Our target is a putative nitrogenase iron-molybdenum cofactor biosynthesis protein from Selenomonas, possibly a single domain of it.

Here is its sequence: MAYRIAAASADGVHIDRHFGHSDGFVIVEVQEDGSFAEIERRAAKSPCQHGFHDEGAMAAAVSALADCRYVVAEAIGPGAQKALERQDILPLEIDGETVASAVPKIHAYEVNKQRASVRA

And here is the starting nanobody, numbered sequentially along the chain: EVQLVESGGGLVQPGGSLRLSCAASGFTISSAIMAWFRQAPGKEREFVAESFSTGSRNYGASVVGRFTMSRDDSKNTVYLQMNSLRAEDTAVYYCAALASRSGGLSFLYWGQGTLVTVSS

The predicted pose of the binder on its target:
């Protein structure tokens, strides 16, 4: 099955934003064979300019990413991690990577997870 | 340097229970996705369980309802409680971590494994 990764990125190339301070996310769709493509630039909006100020705003931001299996960012605060995990979204803090370099490294884990279920 | 050291494997009778431990060093488990895999003789490695920082967990279909993954952040250790063991559960059990490290060629790290034998 294909899956999606939301990457917090200002320039669409580097994973360079904190989850709570991101202007938006690059949404990448990854195929079972590891091929991937950017499918969307998804905007992040808040009623208080550019930040999350309460549980409701955090829940809404996380729900906007509910189609993604992973959310990756340079930093993801504990509250955001908890909110993502409640939606079965895997949070991963990544430093010093481009989106293109990180995707294959994440996919290695997904390949290992899917092998037995494919055969069942 | 990332190290994952499994322990607690051994010989157990069908229907019995066993608890595996995985002690992590070189990173904090709260910043990683932690998982258990297993490999039976002559078979491919199989996903068993995963957990993230809030204690949320997913299980492979063959073990759901029988195995429980848990964590102790103060000891930087994850556990796998295995109940109602069957001969089919005989395998080397591996701890794994999905974690980003600066300059790393992989996000996926493996322990050495601990052998579980379920036999009359």
């Amino acid at each position: 099955m294909a899956y999606r990764i939301a990457a917090a990125s200002a320039d669409g190339v580097h994973i360079d934003r904190h989850f709570g301070h991101s202007d938006g996310f690059v949404i990448v769709e990854v195929q079972e064979d590891g091929s991937f493509a950017e499918i969307e630039r998804r905007a992040a909006k808040s009623p208080c300019q550019h930040g999350f100020h309460d549980e409701g705003a955090m829940a809404a931001a996380v729900s906007a990413l509910a189609d993604c299996r992973y959310v990756v960012a340079e930093a993801i605060g504990p509250g955001a991690q908890k909110a993502l995990e409640r939606q079965d979204i895997l949070p991963l803090e990544i430093d010093g990577e481009t989106v293109a370099s990180a995707v294959p490294k994440i996919h290695a884990y997904e390949v290992n997870k899917q092998r037995a279920s494919v055969r069942a | 340097e990332v190290q994952l050291v499994e322990s607690g494997g051994g010989l157990v009778q069908p229907g019995g229970s066993l608890r595996l431990s995985c002690a992590a060093s070189g990173f904090t488990i709260s910043s990683a996705i932690m998982a258990w895999f297993r490999q039976a003789p002559g078979k491919e490695r199989e996903f068993v369980a995963e957990s993230f920082s809030t204690g949320s967990r997913n299980y492979g279909a063959s073990v759901v309802g029988r195995f429980t993954m848990s964590r102790d952040d103060s000891k930087n250790t994850v556990y796998l409680q295995m109940n109602s063991l069957r001969a089919e559960d005989t395998a080397v059990y591996y701890c794994a971590a999905l974690a980003s490290r600066s300059g790393g060629l992989s996000f996926l790290y493996w322990g050495q494994g601990t052998l579980v034998t379920v036999s009359s």

All structures and effects on binding are a prediction model's best guesses, and none has been measured.

We begin by changing the binder's phenylalanine 107 to glutamate, in CDR3, where the ring only grazes the target's Lys105. As a result, predicted affinity falls. The glutamate finds no steady partner, and although other CDR3 residues reach the target's Glu93, Ile94 and Asp95, the binder's Leu98 and Leu108 lose the target's Leu92 and Ala108. That lost hydrophobic packing may be the cost. The starting design remains the current lead.

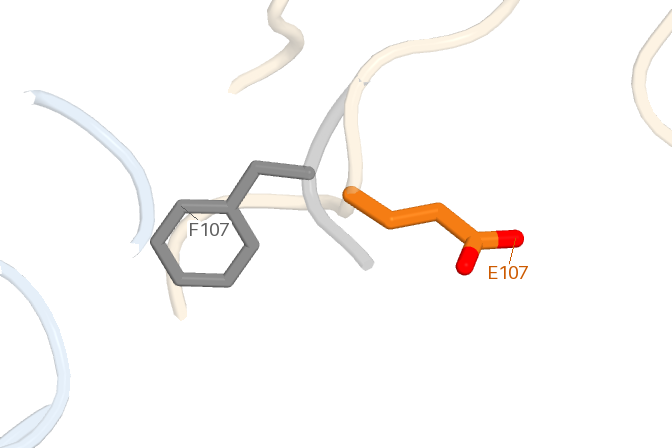
Phenylalanine 107 to glutamate, with the old side chain gray and the new one orange; target residues would be blue, but none is near enough to draw. In every panel, a dashed line is a polar contact in that particular model; a bond that most other predictions lack is treated as absent in the text.

The next step changes threonine 54 to alanine, serine 106 to leucine and phenylalanine 107 to glutamate. In CDR2, Thr54 rests on the target's Lys82 and Glu85 and hydrogen-bonds to the latter. In CDR3, Ser106 has no steady partner and Phe107 grazes Lys105. In silico, this looks like an upgrade, and it becomes the current lead.

Leu106 now settles against the target's Ile94, Ala102, Lys105 and Ile106, with backbone hydrogen bonds to Glu97 and Lys105. Glu107 forms a salt bridge with Lys105, while Ala54 fits against Gln81, Lys82 and Glu85. Since the glutamate alone was unfavorable, the leucine plausibly anchors the loop where that charge can pair, though we cannot divide the credit.

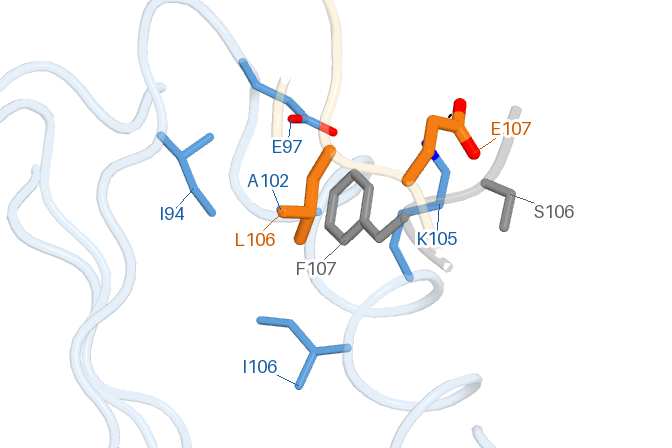
Serine 106 to leucine and phenylalanine 107 to glutamate, among the target's Ile94, Glu97, Ala102, Lys105 and Ile106.

Now we change serine 53 to proline, at a CDR2 position that makes a backbone hydrogen bond to the target's Glu85. Predicted affinity shows no real departure from the current lead, which stays. Proline has no backbone hydrogen to donate and leans on the target's Pro91 instead, perhaps an even trade.

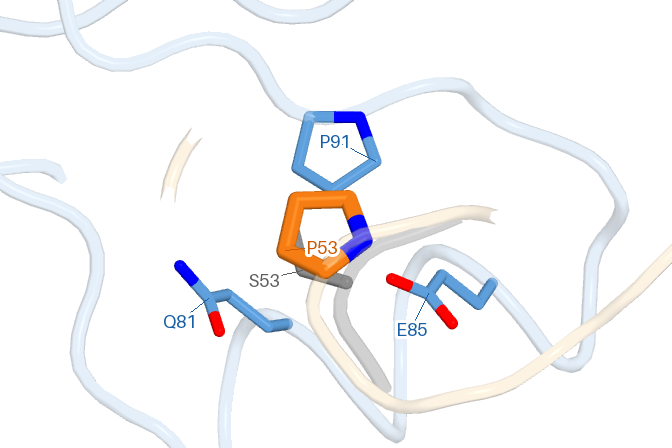
Serine 53 to proline, beside the target's Gln81, Glu85 and Pro91.

Next come serine 30 to glutamate, leucine 105 to aspartate and leucine 106 to lysine. Ser30, in CDR1, brushes the target's Gln81, Leu105 lies on Glu97, and Leu106 fills the patch around Ile94. Binding-wise, the variant is predicted to be severely impaired, and we drop it. Glu30 holds nothing steadily. Asp105 hydrogen-bonds to the target's Ser101 but sits near the like charge of Glu97. Lys106 keeps the backbone bonds and touches Leu92 and Ile94, yet loses its packing on Ala102, Lys105 and Ile106. Repulsion and poorer hydrophobic packing probably both contribute.

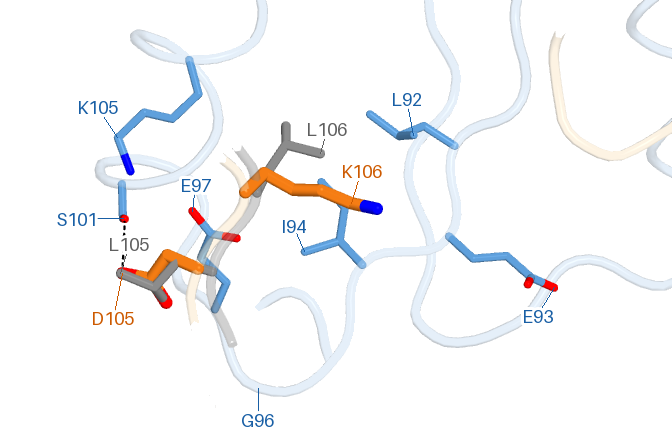
Leucine 106 to lysine and leucine 105 to aspartate, near the target's Leu92, Ile94, Glu97, Ser101 and Lys105.

We then try serine 31 to arginine, serine 102 to proline and leucine 105 to proline. Ser31 skims the target's Leu92 and Glu93, Ser102 has no steady contact, and Leu105 rests on Glu97. With these replacements, predicted affinity is neither gained nor lost, so the current lead stands. Arg31 forms a salt bridge with Glu93, Pro102 stays free, and Pro105 only just reaches Glu97. The new ion pair may be too exposed to water to add much.

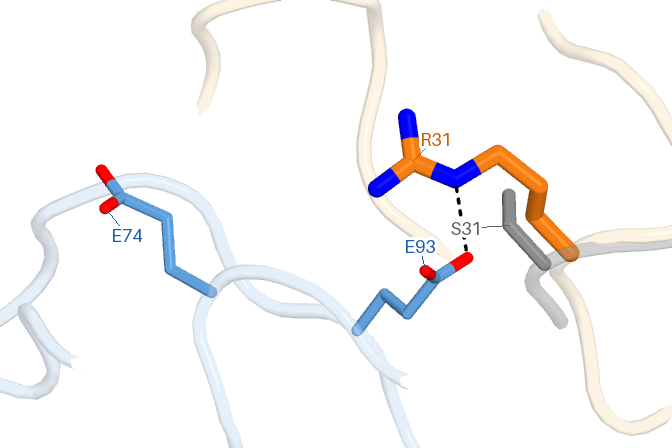
Serine 31 to arginine, with the target's Glu74 and Glu93.

The following step takes serine 31 to alanine, serine 56 to tyrosine and leucine 98 to glutamate. Ser31 makes only glancing contact, Ser56 in CDR2 hydrogen-bonds to the target's Glu85, and Leu98 in CDR3 sits against Leu92, Lys105, Ile106 and Tyr109. Computationally this is a major downgrade, and it is set aside. The nanobody docks differently: Tyr56 lands by the target's Ile94, Glu97 and Lys105, Glu98 moves to Ala116, and Ala31 has no steady partner. A charge at a largely hydrophobic site could explain the move, as could the bulky tyrosine.

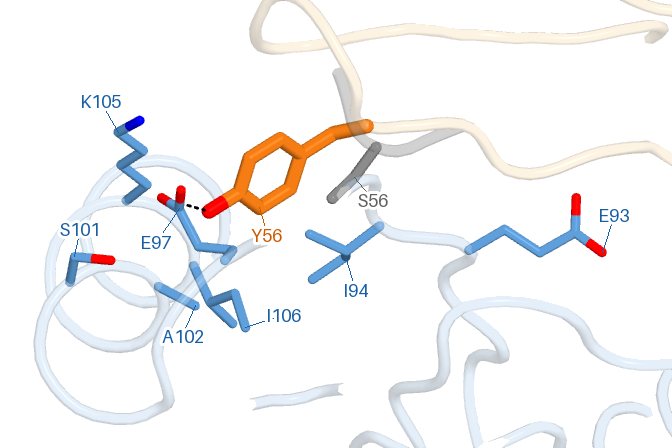
Serine 56 to tyrosine, with the old binder overlaid on the new pose, near the target's Ile94, Glu97 and Lys105.

Consider serine 56 to glycine, alanine 99 to glycine and serine 102 to arginine. Of the three, only Ser56 steadily engages the target, holding Glu85 through both backbone and side chain. Expected affinity is level with the current lead, which we keep. Gly56 retains the backbone bond, the other two positions stay free, and the binder's Glu107 loses its packing on Lys105. The serine's hydroxyl seems dispensable.

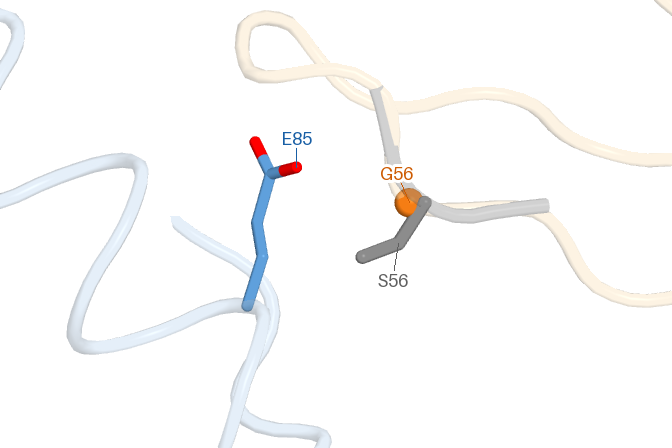
Serine 56 to glycine, next to the target's Glu85.

Now take phenylalanine 52 to lysine, serine 53 to histidine and leucine 106 to tyrosine. Phe52, in CDR2, covers the target's Glu85 and Leu90, Ser53 bonds to Glu85, and Leu106 occupies the Ile94 patch. Modelled binding is badly impaired, and the variant is discarded. Lys52 touches the same residues with no salt bridge, and His53 adds contact with Gln81. Tyr106 loses the target's Ala102 and Ile106, and the binder's Leu98 also slips off Ile106. The tyrosine may fit poorly, and a charge beside Leu90 may cost something too.

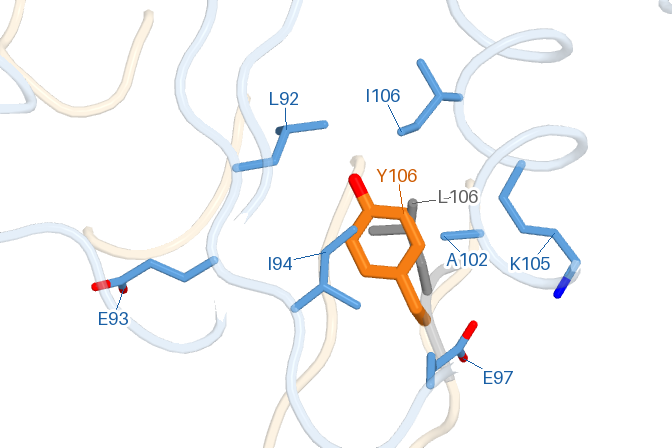
Leucine 106 to tyrosine, among the target's Ile94, Glu97, Ala102, Lys105 and Ile106.

Our next replacements are alanine 35 to phenylalanine, glycine 55 to lysine and leucine 98 to lysine. Ala35, in CDR1, touches the target's Tyr109, Gly55 makes a backbone bond to Glu85, and Leu98 lies between Leu92 and Tyr109. Predicted affinity drops sharply as a result, leaving the current lead in place. No reliable docking emerges, so we have no new contacts to read. Crowding at 35 or 55 and a buried charge at 98 are all candidates.

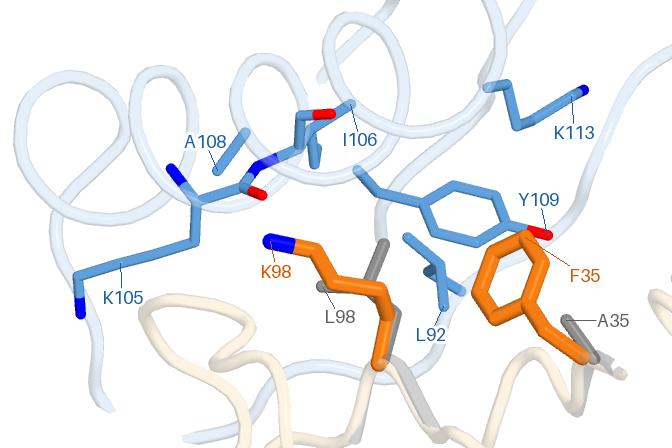
Leucine 98 to lysine and alanine 35 to phenylalanine, overlaid on the earlier pose near the target's Leu92, Ile106 and Tyr109.

We turn to serine 31 to arginine, serine 53 to glutamine and glycine 104 to lysine. Ser31 skims the target's Leu92 and Glu93, Ser53 bonds to Glu85, and Gly104 in CDR3 brushes Asp95. In silico it looks like a wash, and nothing carries forward. Arg31 pairs with both Glu93 and Asp95, Gln53 adds hydrogen bonds to Gln81 and Glu93, and Lys104 finds no partner. Again, extra polar contacts may only repay the cost of displacing water.

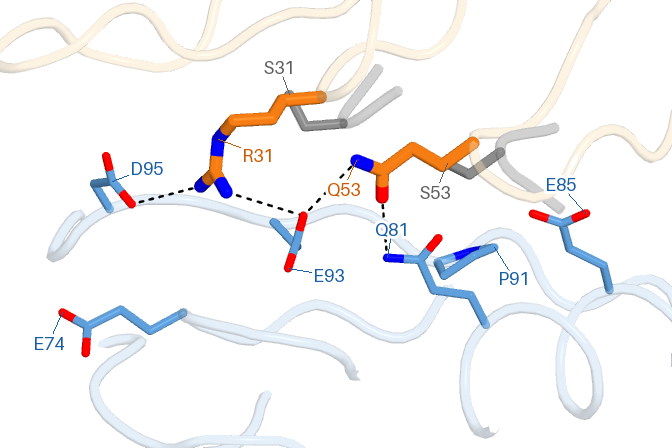
Serine 53 to glutamine and serine 31 to arginine, with the target's Gln81, Glu85, Glu93 and Asp95.

Then we have alanine 54 to serine, glycine 55 to alanine and leucine 98 to glutamate. Ala54 nestles against the target's Gln81, Lys82 and Glu85, Gly55 bonds to Glu85, and Leu98 holds its hydrophobic site. Predicted affinity declines from the current lead, which stays. Ser54 loses steady contact and Ala55 scarcely reaches Glu85, so both backbone bonds go. Glu98 still touches Leu92 and Tyr109, and hydrogen-bonds to the backbone of Ile106, but no longer packs against that residue or Lys105. Either loosened region could be responsible.

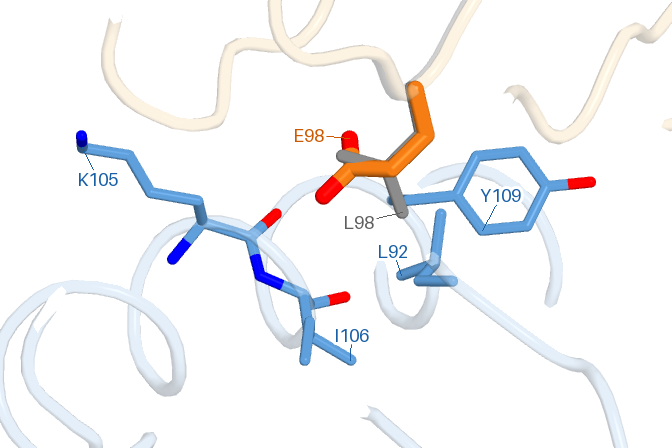
Leucine 98 to glutamate, among the target's Leu92, Lys105, Ile106 and Tyr109.

Here is a single replacement, leucine 105 to asparagine, where the binder lies on the target's Glu97. Binding is predicted to be essentially unchanged, and we keep the leucine. Asparagine makes the same contact, suggesting that this position needs no hydrophobic side chain. It also resembles the earlier aspartate without the charge, which fits the idea of repulsion there.

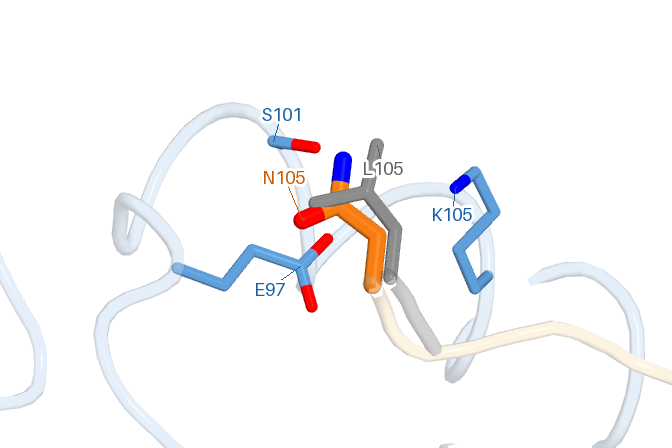
Leucine 105 to asparagine, near the target's Glu97, Ser101 and Lys105.

Next we change alanine 35 to methionine, glycine 55 to asparagine and leucine 98 to aspartate. The originals touch the target's Tyr109, Glu85 and the Leu92 site, respectively. The result is a steep loss of computed affinity, and the variant is dropped. The model cannot place this nanobody with confidence. Every charged residue tried at 98 has accompanied a decline, though always alongside other replacements, and added bulk at 35 or 55 remains suspect.

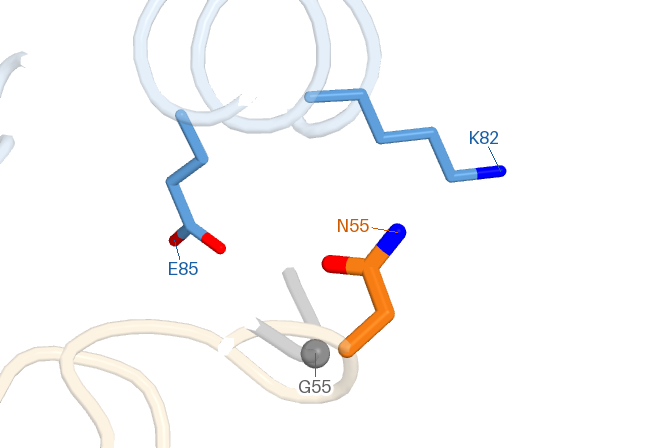
Glycine 55 to asparagine, overlaid on the earlier pose beside the target's Lys82 and Glu85.

Now we try leucine 98 to phenylalanine alone, against the target's Leu92, Lys105, Ile106 and Tyr109. In the model it comes out about even, so the current lead stands. The ring keeps all those partners, while the binder's Ala35, Leu106 and Glu107 each shed some packing. The site appears to accept a larger hydrophobic group at its neighbors' expense.

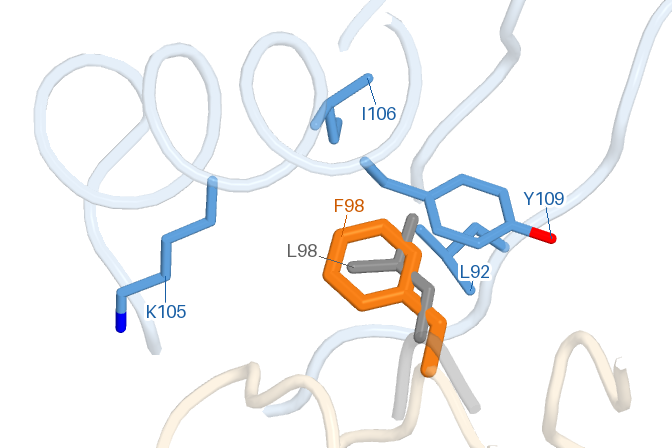
Leucine 98 to phenylalanine, among the target's Leu92, Lys105, Ile106 and Tyr109.

Another step changes phenylalanine 52 to leucine, where the ring covers the target's Glu85 and Leu90. Predicted affinity improves on the current lead, and this variant takes over. Leucine touches the same residues, and the framework's Glu44 gains packing on the target's Arg115. These contacts do not really explain the gain, though a smaller hydrophobic side chain may seat more comfortably.

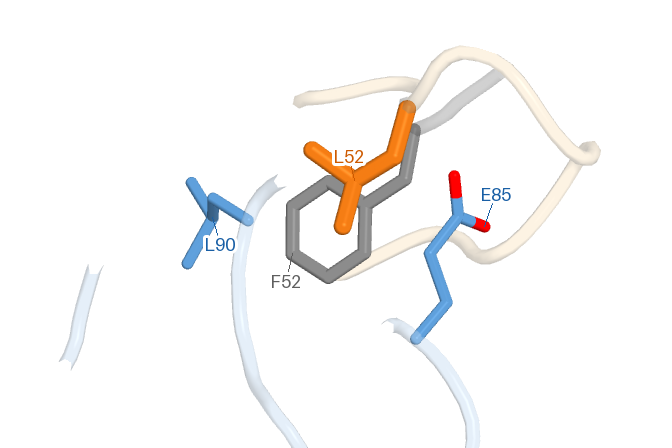
Phenylalanine 52 to leucine, against the target's Glu85 and Leu90.

From there we try serine 53 to tryptophan, leucine 105 to phenylalanine and leucine 108 to glutamine. Ser53 bonds to the target's Glu85, Leu105 rests on Glu97, and Leu108 in CDR3 covers Ala108 and Tyr109. Modelled binding is impaired, so we keep the current lead. Trp53 reaches Pro78 and Gln81, and Phe105 stays on Glu97. Gln108 gives up Ala108 and hydrogen-bonds to Asn112. The binder's Glu44, Ala54 and Leu98 each lose some packing too, so the new bulk or the polar residue at 108 may unsettle the fit.

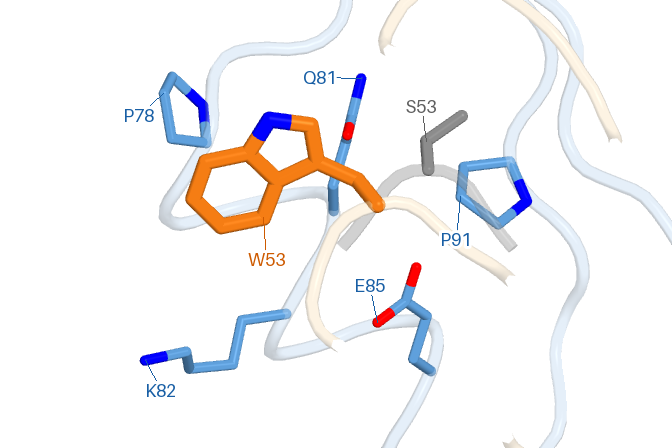
Serine 53 to tryptophan, near the target's Pro78, Gln81, Glu85 and Pro91.

The best design overall therefore carries phenylalanine 52 to leucine, threonine 54 to alanine, serine 106 to leucine and phenylalanine 107 to glutamate. It is predicted to bind far better than the start, with a confidently modelled interface.

Its sequence is: EVQLVESGGGLVQPGGSLRLSCAASGFTISSAIMAWFRQAPGKEREFVAESLSAGSRNYGASVVGRFTMSRDDSKNTVYLQMNSLRAEDTAVYYCAALASRSGGLLELYWGQGTLVTVSS

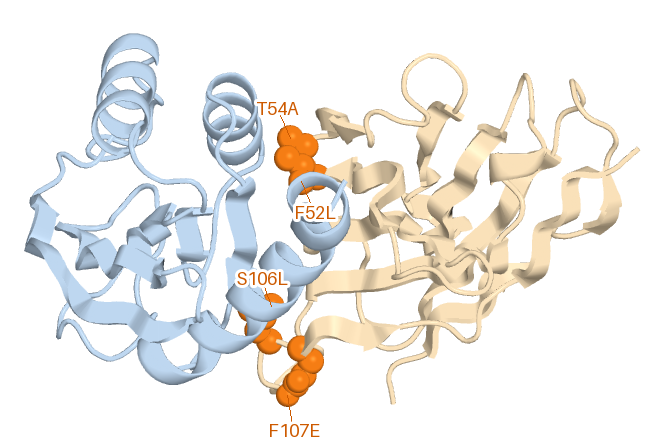
The final complex, with the target pale blue, the binder pale orange and the replaced side chains as orange spheres.

So what does this target want? The predictions favor hydrophobic cover where its strand residues Leu90, Leu92 and Ile94 meet the helix bearing Ile106 and Tyr109. On the binder, that means leucine at 52, 106 and 108, and leucine or phenylalanine at 98. They favor a compact CDR2, with alanine at 54 and glycine at 55, whose backbone can bond to the target's Glu85. Once Leu106 is present, Glu107 can pair with the target's Lys105.

The binder's Ile33, Phe37, Phe47 and Trp110 complete the packing, and its Glu50 bonds to the target's Tyr109 and Lys113, though none of these was varied. Binder positions 31, 53, 102, 104 and 105 tolerate several replacements without predicted gain. With the caveat that these changes came in groups, the predictions argue against charge at 52, 98 or 106, tyrosine at 106, bulk at 35 or 55, and an acidic side chain facing the target's Glu97.